Interviewer: What is the target?

Designer: It is an Fe-S metabolism associated domain protein from Micavibrio aeruginosavorus, or possibly one domain of it. The structures and outcomes I describe come from a prediction model, so real binding may differ.

Interviewer: The target sequence is: MSETTLDDLIGSFSLFDDWEDKYRYIIDLGRRVPVMDPALKVDEHFVKGCTSKVWMIAGWRDGRFHFEADSDAQIIRGLIYILMLAYEGKDRAGVESVDIQQIFSDLELDQHLSPNRRNGFFAMVEKIMALARLGDA

The starting design, a 66-residue minibinder, is: EPVMTPEEIEKEFPNVFYIRRNGIITFIVTYEPKDSGELIIYFIKIPANDEDGRRQFVRWLRRLFQ

Structure prediction before any mutation:
Amino acid sequence: MSETTLDDLIGSFSLFDDWEDKYRYIIDLGRRVPVMDPALKVDEHFVKGCTSKVWMIAGWRDGRFHFEADSDAQIIRGLIYILMLAYEGKDRAGVESVDIQQIFSDLELDQHLSPNRRNGFFAMVEKIMALARLGDA
Amino acid sequence: EPVMTPEEIEKEFPNVFYIRRNGIITFIVTYEPKDSGELIIYFIKIPANDEDGRRQFVRWLRRLFQ
Repeated sequence: MSETTLDDLIGSFSLFDDWEDKYRYIIDLGRRVPVMDPALKVDEHFVKGCTSKVWMIAGWRDGRFHFEADSDAQIIRGLIYILMLAYEGKDRAGVESVDIQQIFSDLELDQHLSPNRRNGFFAMVEKIMALARLGDA
Repeated sequence: EPVMTPEEIEKEFPNVFYIRRNGIITFIVTYEPKDSGELIIYFIKIPANDEDGRRQFVRWLRRLFQ
């Protein structure tokens, strides 16, 4: 897996002058999201509150948070990649410290997503936080 | 044929979303042709009050995702 950081992504994003190129970039990032095993695309893994179909599973391993997600919508896969850079592999303090509102603002997504897509993004964040709260038993 | 709102279009077509600026609705359509490995992105601009244009766009979407 590439060592792309969230800061690298925000920096690259800021180099685009028009919003269409910014969206092309986000959609292209979604191609880096692994396709989830179809056997895991079941109703108990749905993220509620998303207009698109989104599946997510997660857990803790060795004190580090890991999640997998997939969607039938390419823009949502791009958003999933952003969330992977923000949350994947973090310890509990790291997960709790993610300032997702600031990340959303830094990527200018609050001005460039429809209400449905914005709500889907934050529904995914709520699911991540809910799954993280189940603990690293 | 009834006209769909942009919100209704997003709900029916998961690979479509929209942005509304200055009286123009830009629909972003992502399409991956079967077995191609390619992702095609369309930006379709329709004036917000152009209901016939939006109706034609929905017909095009139905053919594309058929």

Where is the site?

Designer: It includes a helical stretch of the target from Trp19 to Arg31, loops bearing Thr51 and Asp72, the neighboring Gln74 and Ile75, and the segment from Gln111 to Arg117. The binder covers it with three strands, its first helix and connecting loops.

Interviewer: What does the binder mutation Ile41Ser do?

Designer: It gives a poorer predicted binder. Ile41, on strand 3, rests against the target's Arg24 and Ile27, which serine hardly reaches. The small polar side chain probably leaves a greasy patch uncovered. The starting design remains the parent.

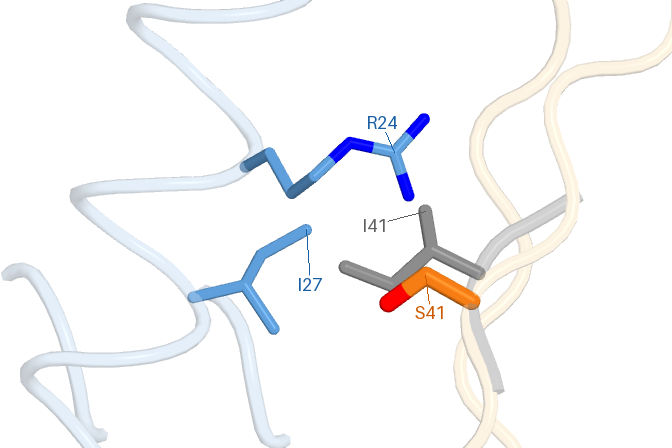
Ile41Ser beside the target's Arg24 and Ile27, with the old side chain gray, the new one orange and target residues blue. In every panel, a dashed line is a polar contact in that particular model; the text goes by what most predictions agree on, which may be fewer bonds.

Interviewer: What about Lys11Asn, Tyr18Leu and Phe43Lys together?

Designer: They are predicted to be strongly deleterious and are dropped. In the parent, Lys11 in helix 1 meets the target's Thr51, Tyr18 in strand 1 meets its Ser114, and Phe43 in strand 3 lies against its Trp19, Glu20 and Arg24. The variant cannot be placed reliably. Losing two aromatic rings may matter, but no single mutation can be blamed.

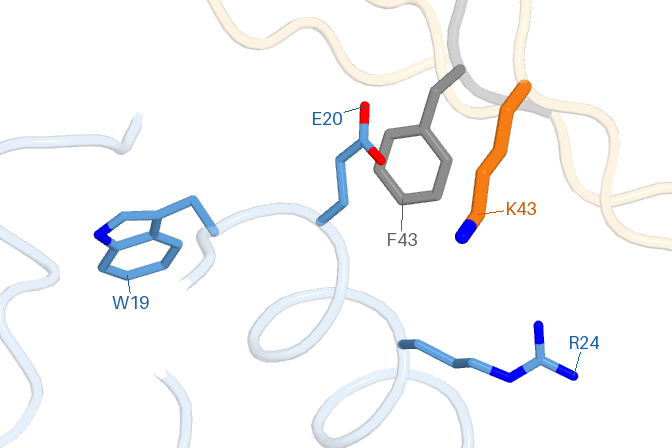
Phe43Lys with the target's Trp19, Glu20 and Arg24.

Interviewer: And Phe17Gln with Lys45Phe?

Designer: The modelled interaction gets much weaker, so the parent stays. Phe17, on strand 1, nestles among the target's Tyr23, Ile75 and Arg117, while Lys45, on strand 3, forms a salt bridge with the target's Glu20. The variant's position is uncertain, but glutamine is a poor substitute for a hydrophobic ring, and phenylalanine has no charge to pair. Either could contribute.

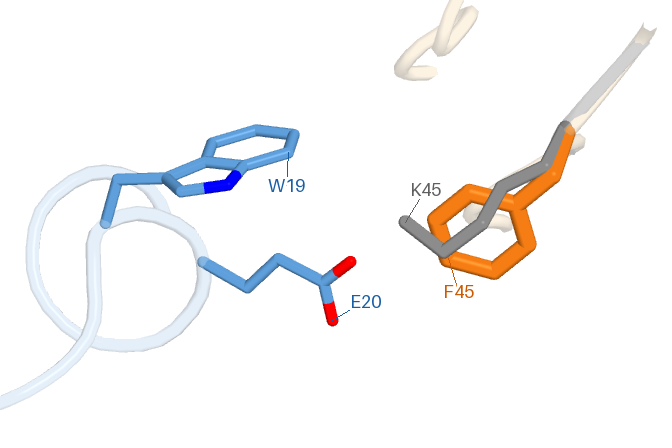
Lys45Phe, overlaid on the parent's pose, with the target's Trp19 and Glu20.

Interviewer: How do Thr26Met, Glu32Thr and Leu39Gln fare?

Designer: Together they are predicted to be neutral, and are not kept. On strand 2, Met26 retains threonine's contact with the target's Trp19 and also reaches its Glu20. In the loop, Thr32 gives up a marginal contact, and Gln39 only brushes the target's Arg31 and Gln74, where leucine sat snugly. The backbone hydrogen bond from the binder's Gly37 to that arginine also goes. Gains and losses may cancel.

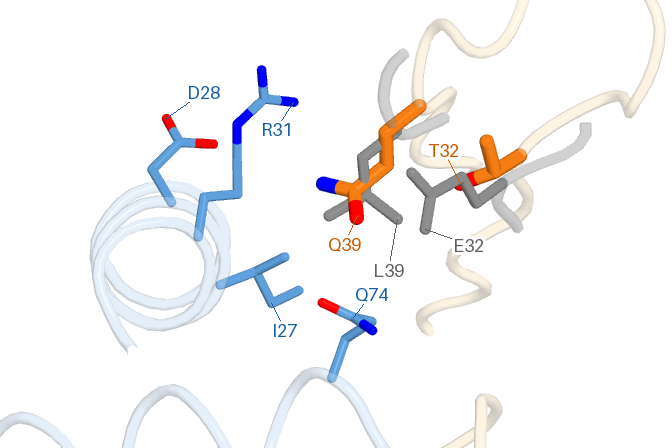
Leu39Gln and Glu32Thr with the target's Ile27, Asp28, Arg31 and Gln74.

Interviewer: What happens with Arg21Met?

Designer: The modelled interaction is about as strong as before. Arg21, on strand 1, only grazes the target's Trp19 and His112. Methionine settles against the tryptophan, as suits a nonpolar chain, and the binder's Ile28 picks up the target's Tyr23. These added contacts bring no clear advantage, and the parent is unchanged.

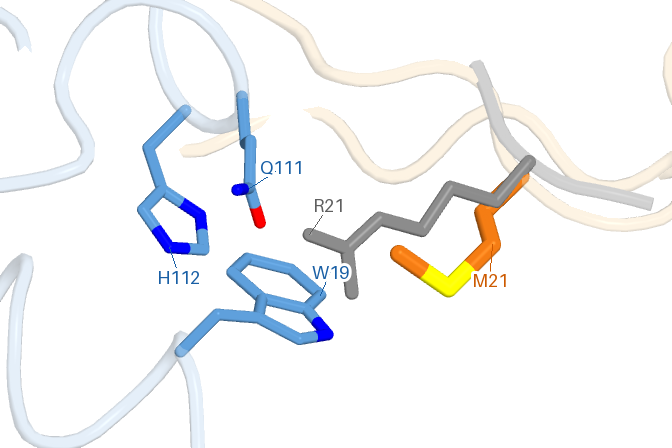
Arg21Met with the target's Trp19, Gln111 and His112.

Interviewer: Take Pro14Glu with Phe43Ser.

Designer: That design is far inferior by the score and is set aside. Pro14, in the loop before strand 1, leans on the target's Asp72 and makes a backbone hydrogen bond to its Arg117. Glutamate could loosen the loop and repel the aspartate, while serine removes the ring at 43. With no dependable model of this complex, both explanations are tentative.

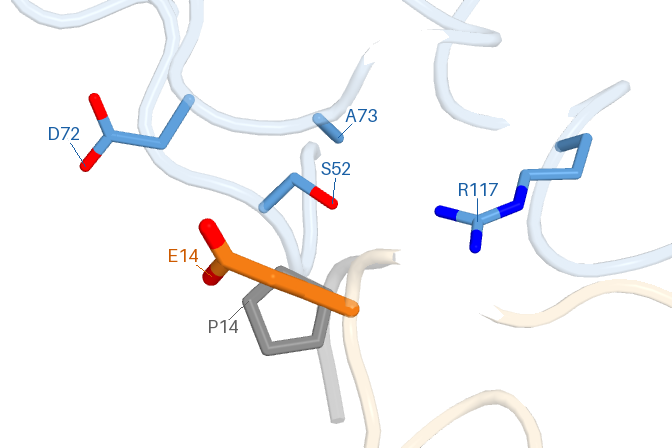
Pro14Glu with the target's Ser52, Asp72, Ala73 and Arg117.

Interviewer: What of Glu10Thr, Asn15Met and Arg21Tyr?

Designer: They make a much poorer predicted binder, again without a trustworthy placement, and are discarded. In the parent, Glu10 in helix 1 hydrogen-bonds to the target's Ser114 and Asn116, and Asn15 in the loop to the backbone of its Asp72 and Gln74. Threonine is shorter than glutamate and methionine lacks an amide, so those bonds plausibly suffer. A bulky tyrosine at 21 may also play a part.

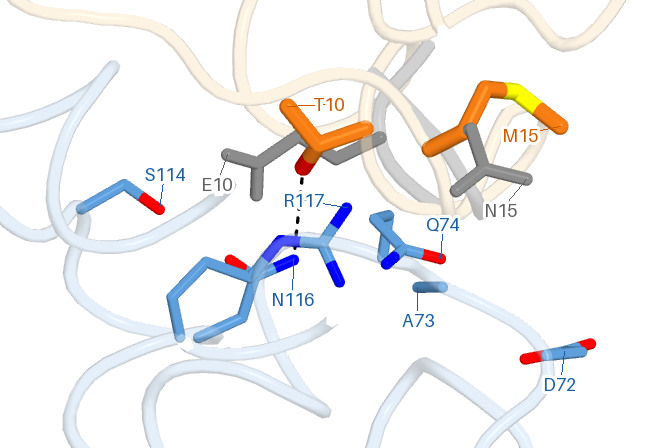
Glu10Thr and Asn15Met with the target's Asp72, Gln74, Ser114, Asn116 and Arg117.

Interviewer: And Glu38Tyr alone?

Designer: It is predicted to be neutral. Either side chain at this loop position just skims the target's Arg31, so the ring seems to find little to cover. We still have the original parent.

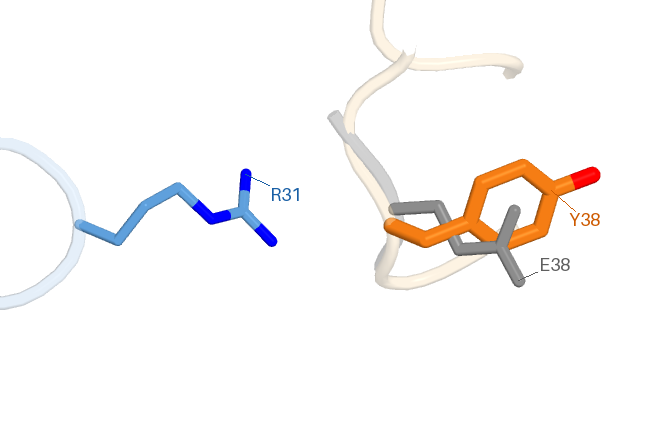
Glu38Tyr with the target's Arg31.

Interviewer: How about Val16Ser and Phe43Met?

Designer: This design is level with the parent by the score and does not replace it. Residue 16, on strand 1, bonds to the target's Arg117 through its backbone, which serine does too. Met43 keeps the target's Glu20 and Arg24 but loses its Trp19, and the binder's Glu10 gains a salt bridge to Arg117. A long nonpolar chain apparently can stand in for the ring here.

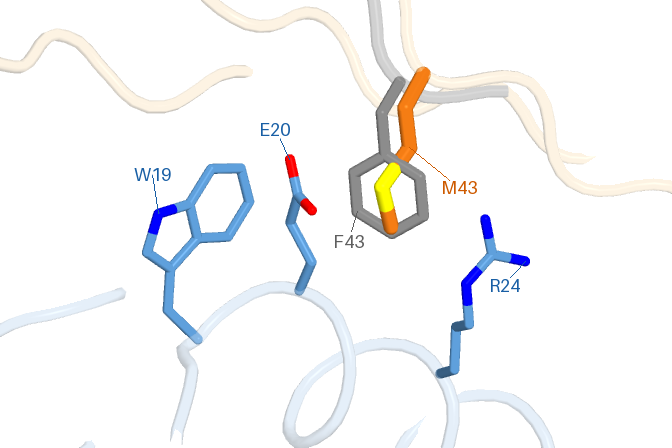
Phe43Met with the target's Trp19, Glu20 and Arg24.

Interviewer: What do Glu7Ser, Thr26Ser and Thr30Val do?

Designer: The modelled interaction gets stronger, and this becomes the parent. Ser7, in helix 1, hydrogen-bonds to the target's Asn116, which glutamate hardly met. On strand 2, Ser26 lets go of the target's Trp19, while Val30 keeps threonine's contacts with its Ile27 and Gln74. Trading a hydroxyl for a methyl may suit that isoleucine.

Elsewhere, the binder's Pro14 gains the target's Ala73, and the target's Tyr23 exchanges the binder's Ile19 for Ile28 and Phe43. The credit belongs to the set.

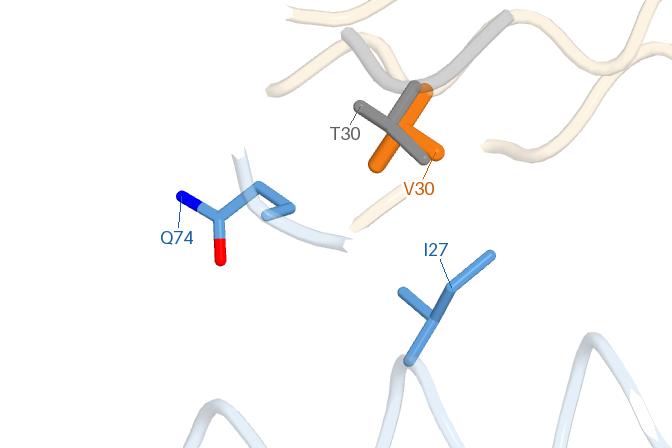
Thr30Val with the target's Ile27 and Gln74.

Interviewer: On that parent, what about Lys11Asn with Phe43Val?

Designer: The pair is predicted to be deleterious and is not carried forward. Asn11 swaps the target's Thr51 for a hydrogen bond to its Asn116, but the binder's Ser7 loses its own bond there. Val43 retains the target's Glu20 while giving up Tyr23 and Arg24. Valine may be too short for this spot, though the two effects cannot be separated.

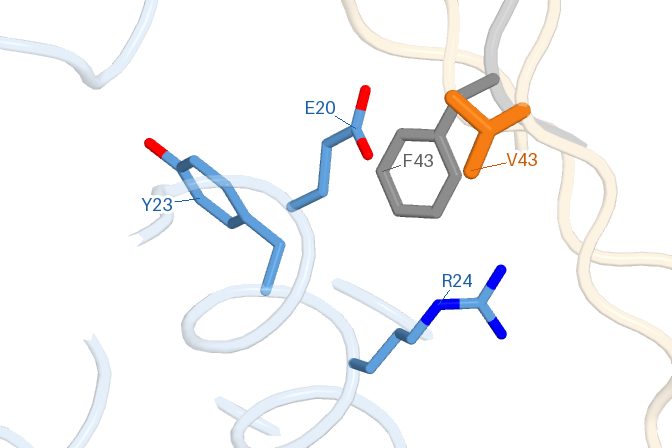
Phe43Val with the target's Glu20, Tyr23 and Arg24.

Interviewer: And Arg21Glu, Val30Ile and Ile41Thr?

Designer: The result is inferior by the score, so the parent stands. In this parent, Arg21 lies against the target's His112 and hydrogen-bonds to it, whereas glutamate bonds to its Trp19. Ile30 keeps valine's partners. Thr41 loses the target's Ile27 and has only a faint contact with its Arg24. That echoes Ile41Ser, making a smaller, polar residue at 41 a reasonable suspect.

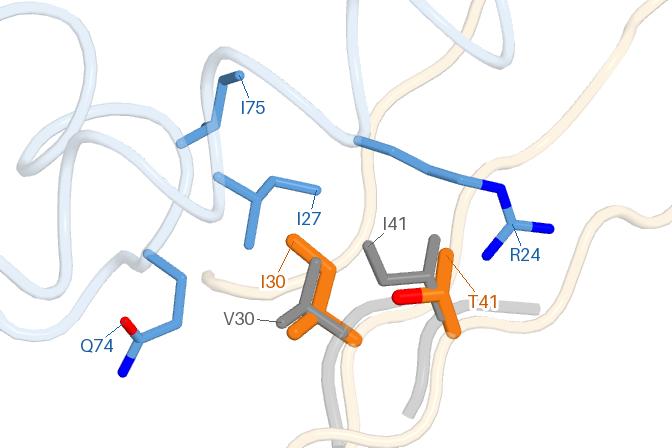
Val30Ile and Ile41Thr with the target's Arg24, Ile27, Gln74 and Ile75.

Interviewer: What does Glu38Arg do?

Designer: It yields a better predicted binder, which becomes the parent. Glutamate was at the fringe of the target's Arg31, and the new arginine has no consistent partner on the target. The contacts do not explain the gain.

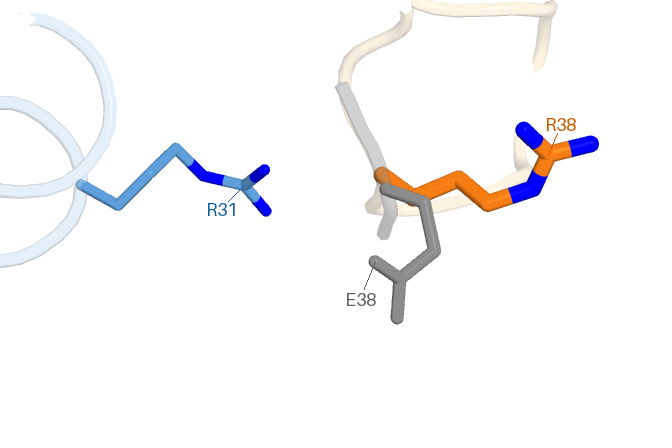
Glu38Arg with the target's Arg31.

Interviewer: How do Pro14Gly, Arg21Asp and Ile44Phe compare with that?

Designer: They are predicted to be highly deleterious and are left behind. Gly14 keeps the backbone bond to the target's Arg117 but loses proline's contacts with its Asp72 and Ala73. Asp21 forfeits arginine's hydrogen bonds to the target's His112 and Gln111 backbone. Residue 44, on strand 3, stays clear of the target either way. A floppier loop and the missing bonds could both contribute.

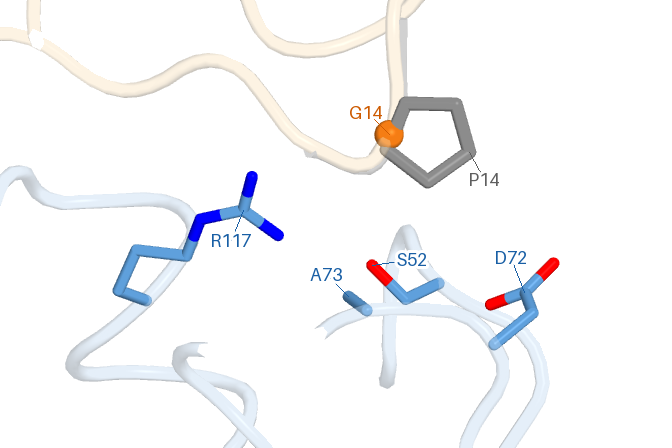
Pro14Gly with the target's Ser52, Asp72, Ala73 and Arg117.

Interviewer: What about Arg20Leu with Ile28Val?

Designer: This design is superior by the score and takes over as the parent. The binder's residue 20, on strand 1, has no lasting hold on the target before or after. On strand 2, valine touches the target's Tyr23 just as isoleucine did. The sheet might sit more comfortably, but the contacts reveal neither the reason nor which mutation matters.

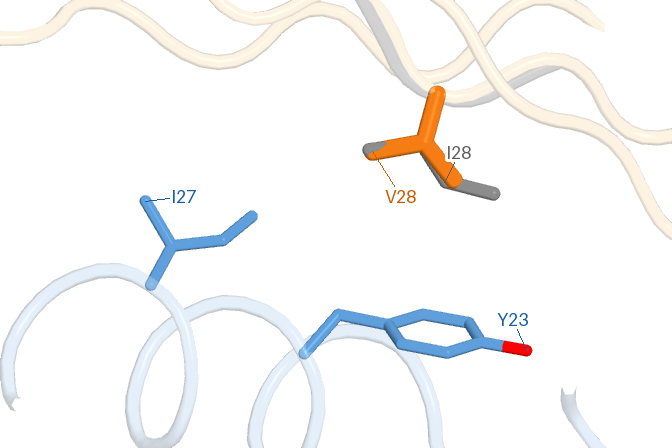
Ile28Val with the target's Tyr23 and Ile27.

Interviewer: And Leu39Gln with Phe43Trp?

Designer: The modelled interaction becomes far weaker, and neither is kept. Gln39 again slackens the contact with the target's Arg31 and Gln74, and the binder's Gly37 loses its backbone bond. Trp43 holds the target's Glu20 and Tyr23 but trades its Arg24 for Trp19. Since Leu39Gln appeared in a neutral design, the oversized ring is suspect, though the parent and accompanying mutations differed there.

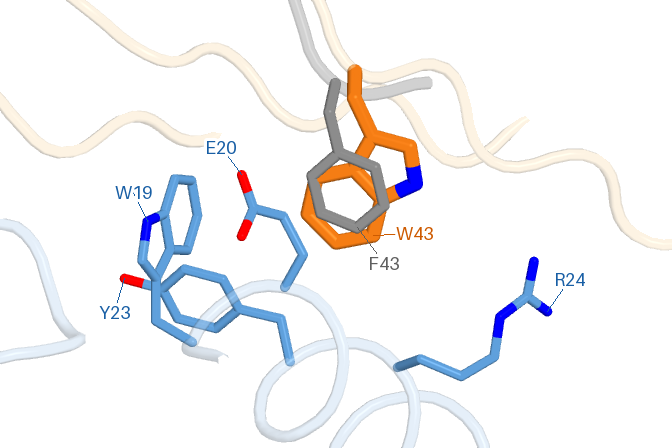
Phe43Trp with the target's Trp19, Glu20, Tyr23 and Arg24.

Interviewer: What does Phe43Asp do?

Designer: It makes a far poorer predicted binder and is rejected. Aspartate forms a salt bridge with the target's Arg24, and the binder's Glu10 gains one with its Arg117, but the ring's packing against the target's Glu20, Tyr23 and Arg24 is gone. Charge pairing apparently cannot replace that broad contact, and the nearby Glu20 may repel the new acid.

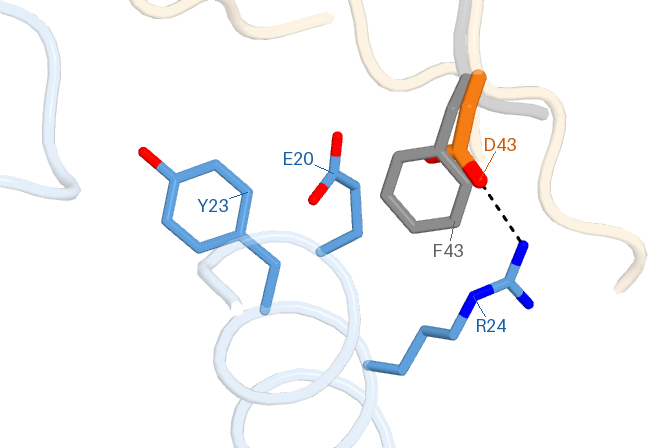
Phe43Asp with the target's Glu20, Tyr23 and Arg24.

Interviewer: Which design is best overall?

Designer: The one carrying Glu7Ser, Arg20Leu, Thr26Ser, Ile28Val, Thr30Val and Glu38Arg. It is a much better predicted binder than the start, with a confidently modelled interface.

Its sequence is: EPVMTPSEIEKEFPNVFYILRNGIISFVVVYEPKDSGRLIIYFIKIPANDEDGRRQFVRWLRRLFQ

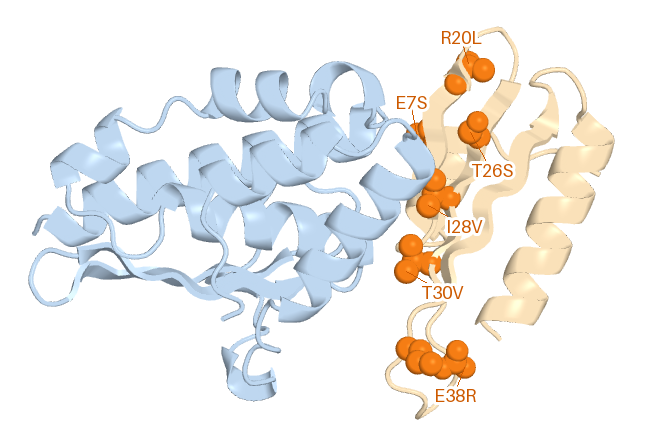
The final complex, with the target pale blue, the binder pale orange and side chains that differ from the start as orange spheres.

Interviewer: So what does this target want from a binder?

Designer: The predictions favor nonpolar cover over the target's Tyr23, Arg24, Ile27 and Ile75, supplied by the binder's Phe17, Val28, Val30, Ile41 and Phe43. Single mutations support isoleucine at 41 and phenylalanine at 43, where methionine also seems tolerated. Leu39 extends the cover to the target's Arg31, while Tyr18 and Ile19 lie along its His112 to Ser114.

Around this, the favored design has hydrogen-bonding side chains at Ser7, Glu10, Asn15 and Arg21, a compact ring at Pro14, and backbone bonds to the target's Arg117 and Arg31. Support for these comes mostly from contacts and combined mutations. Arginine is preferred at 38, for reasons that are unclear.

The predictions argue against small polar residues at 41 and an acid at 43, even one that makes a salt bridge. More tentatively, they disfavor short, positively charged or oversized side chains at 43, acids at 21, and giving up Pro14 or Phe17.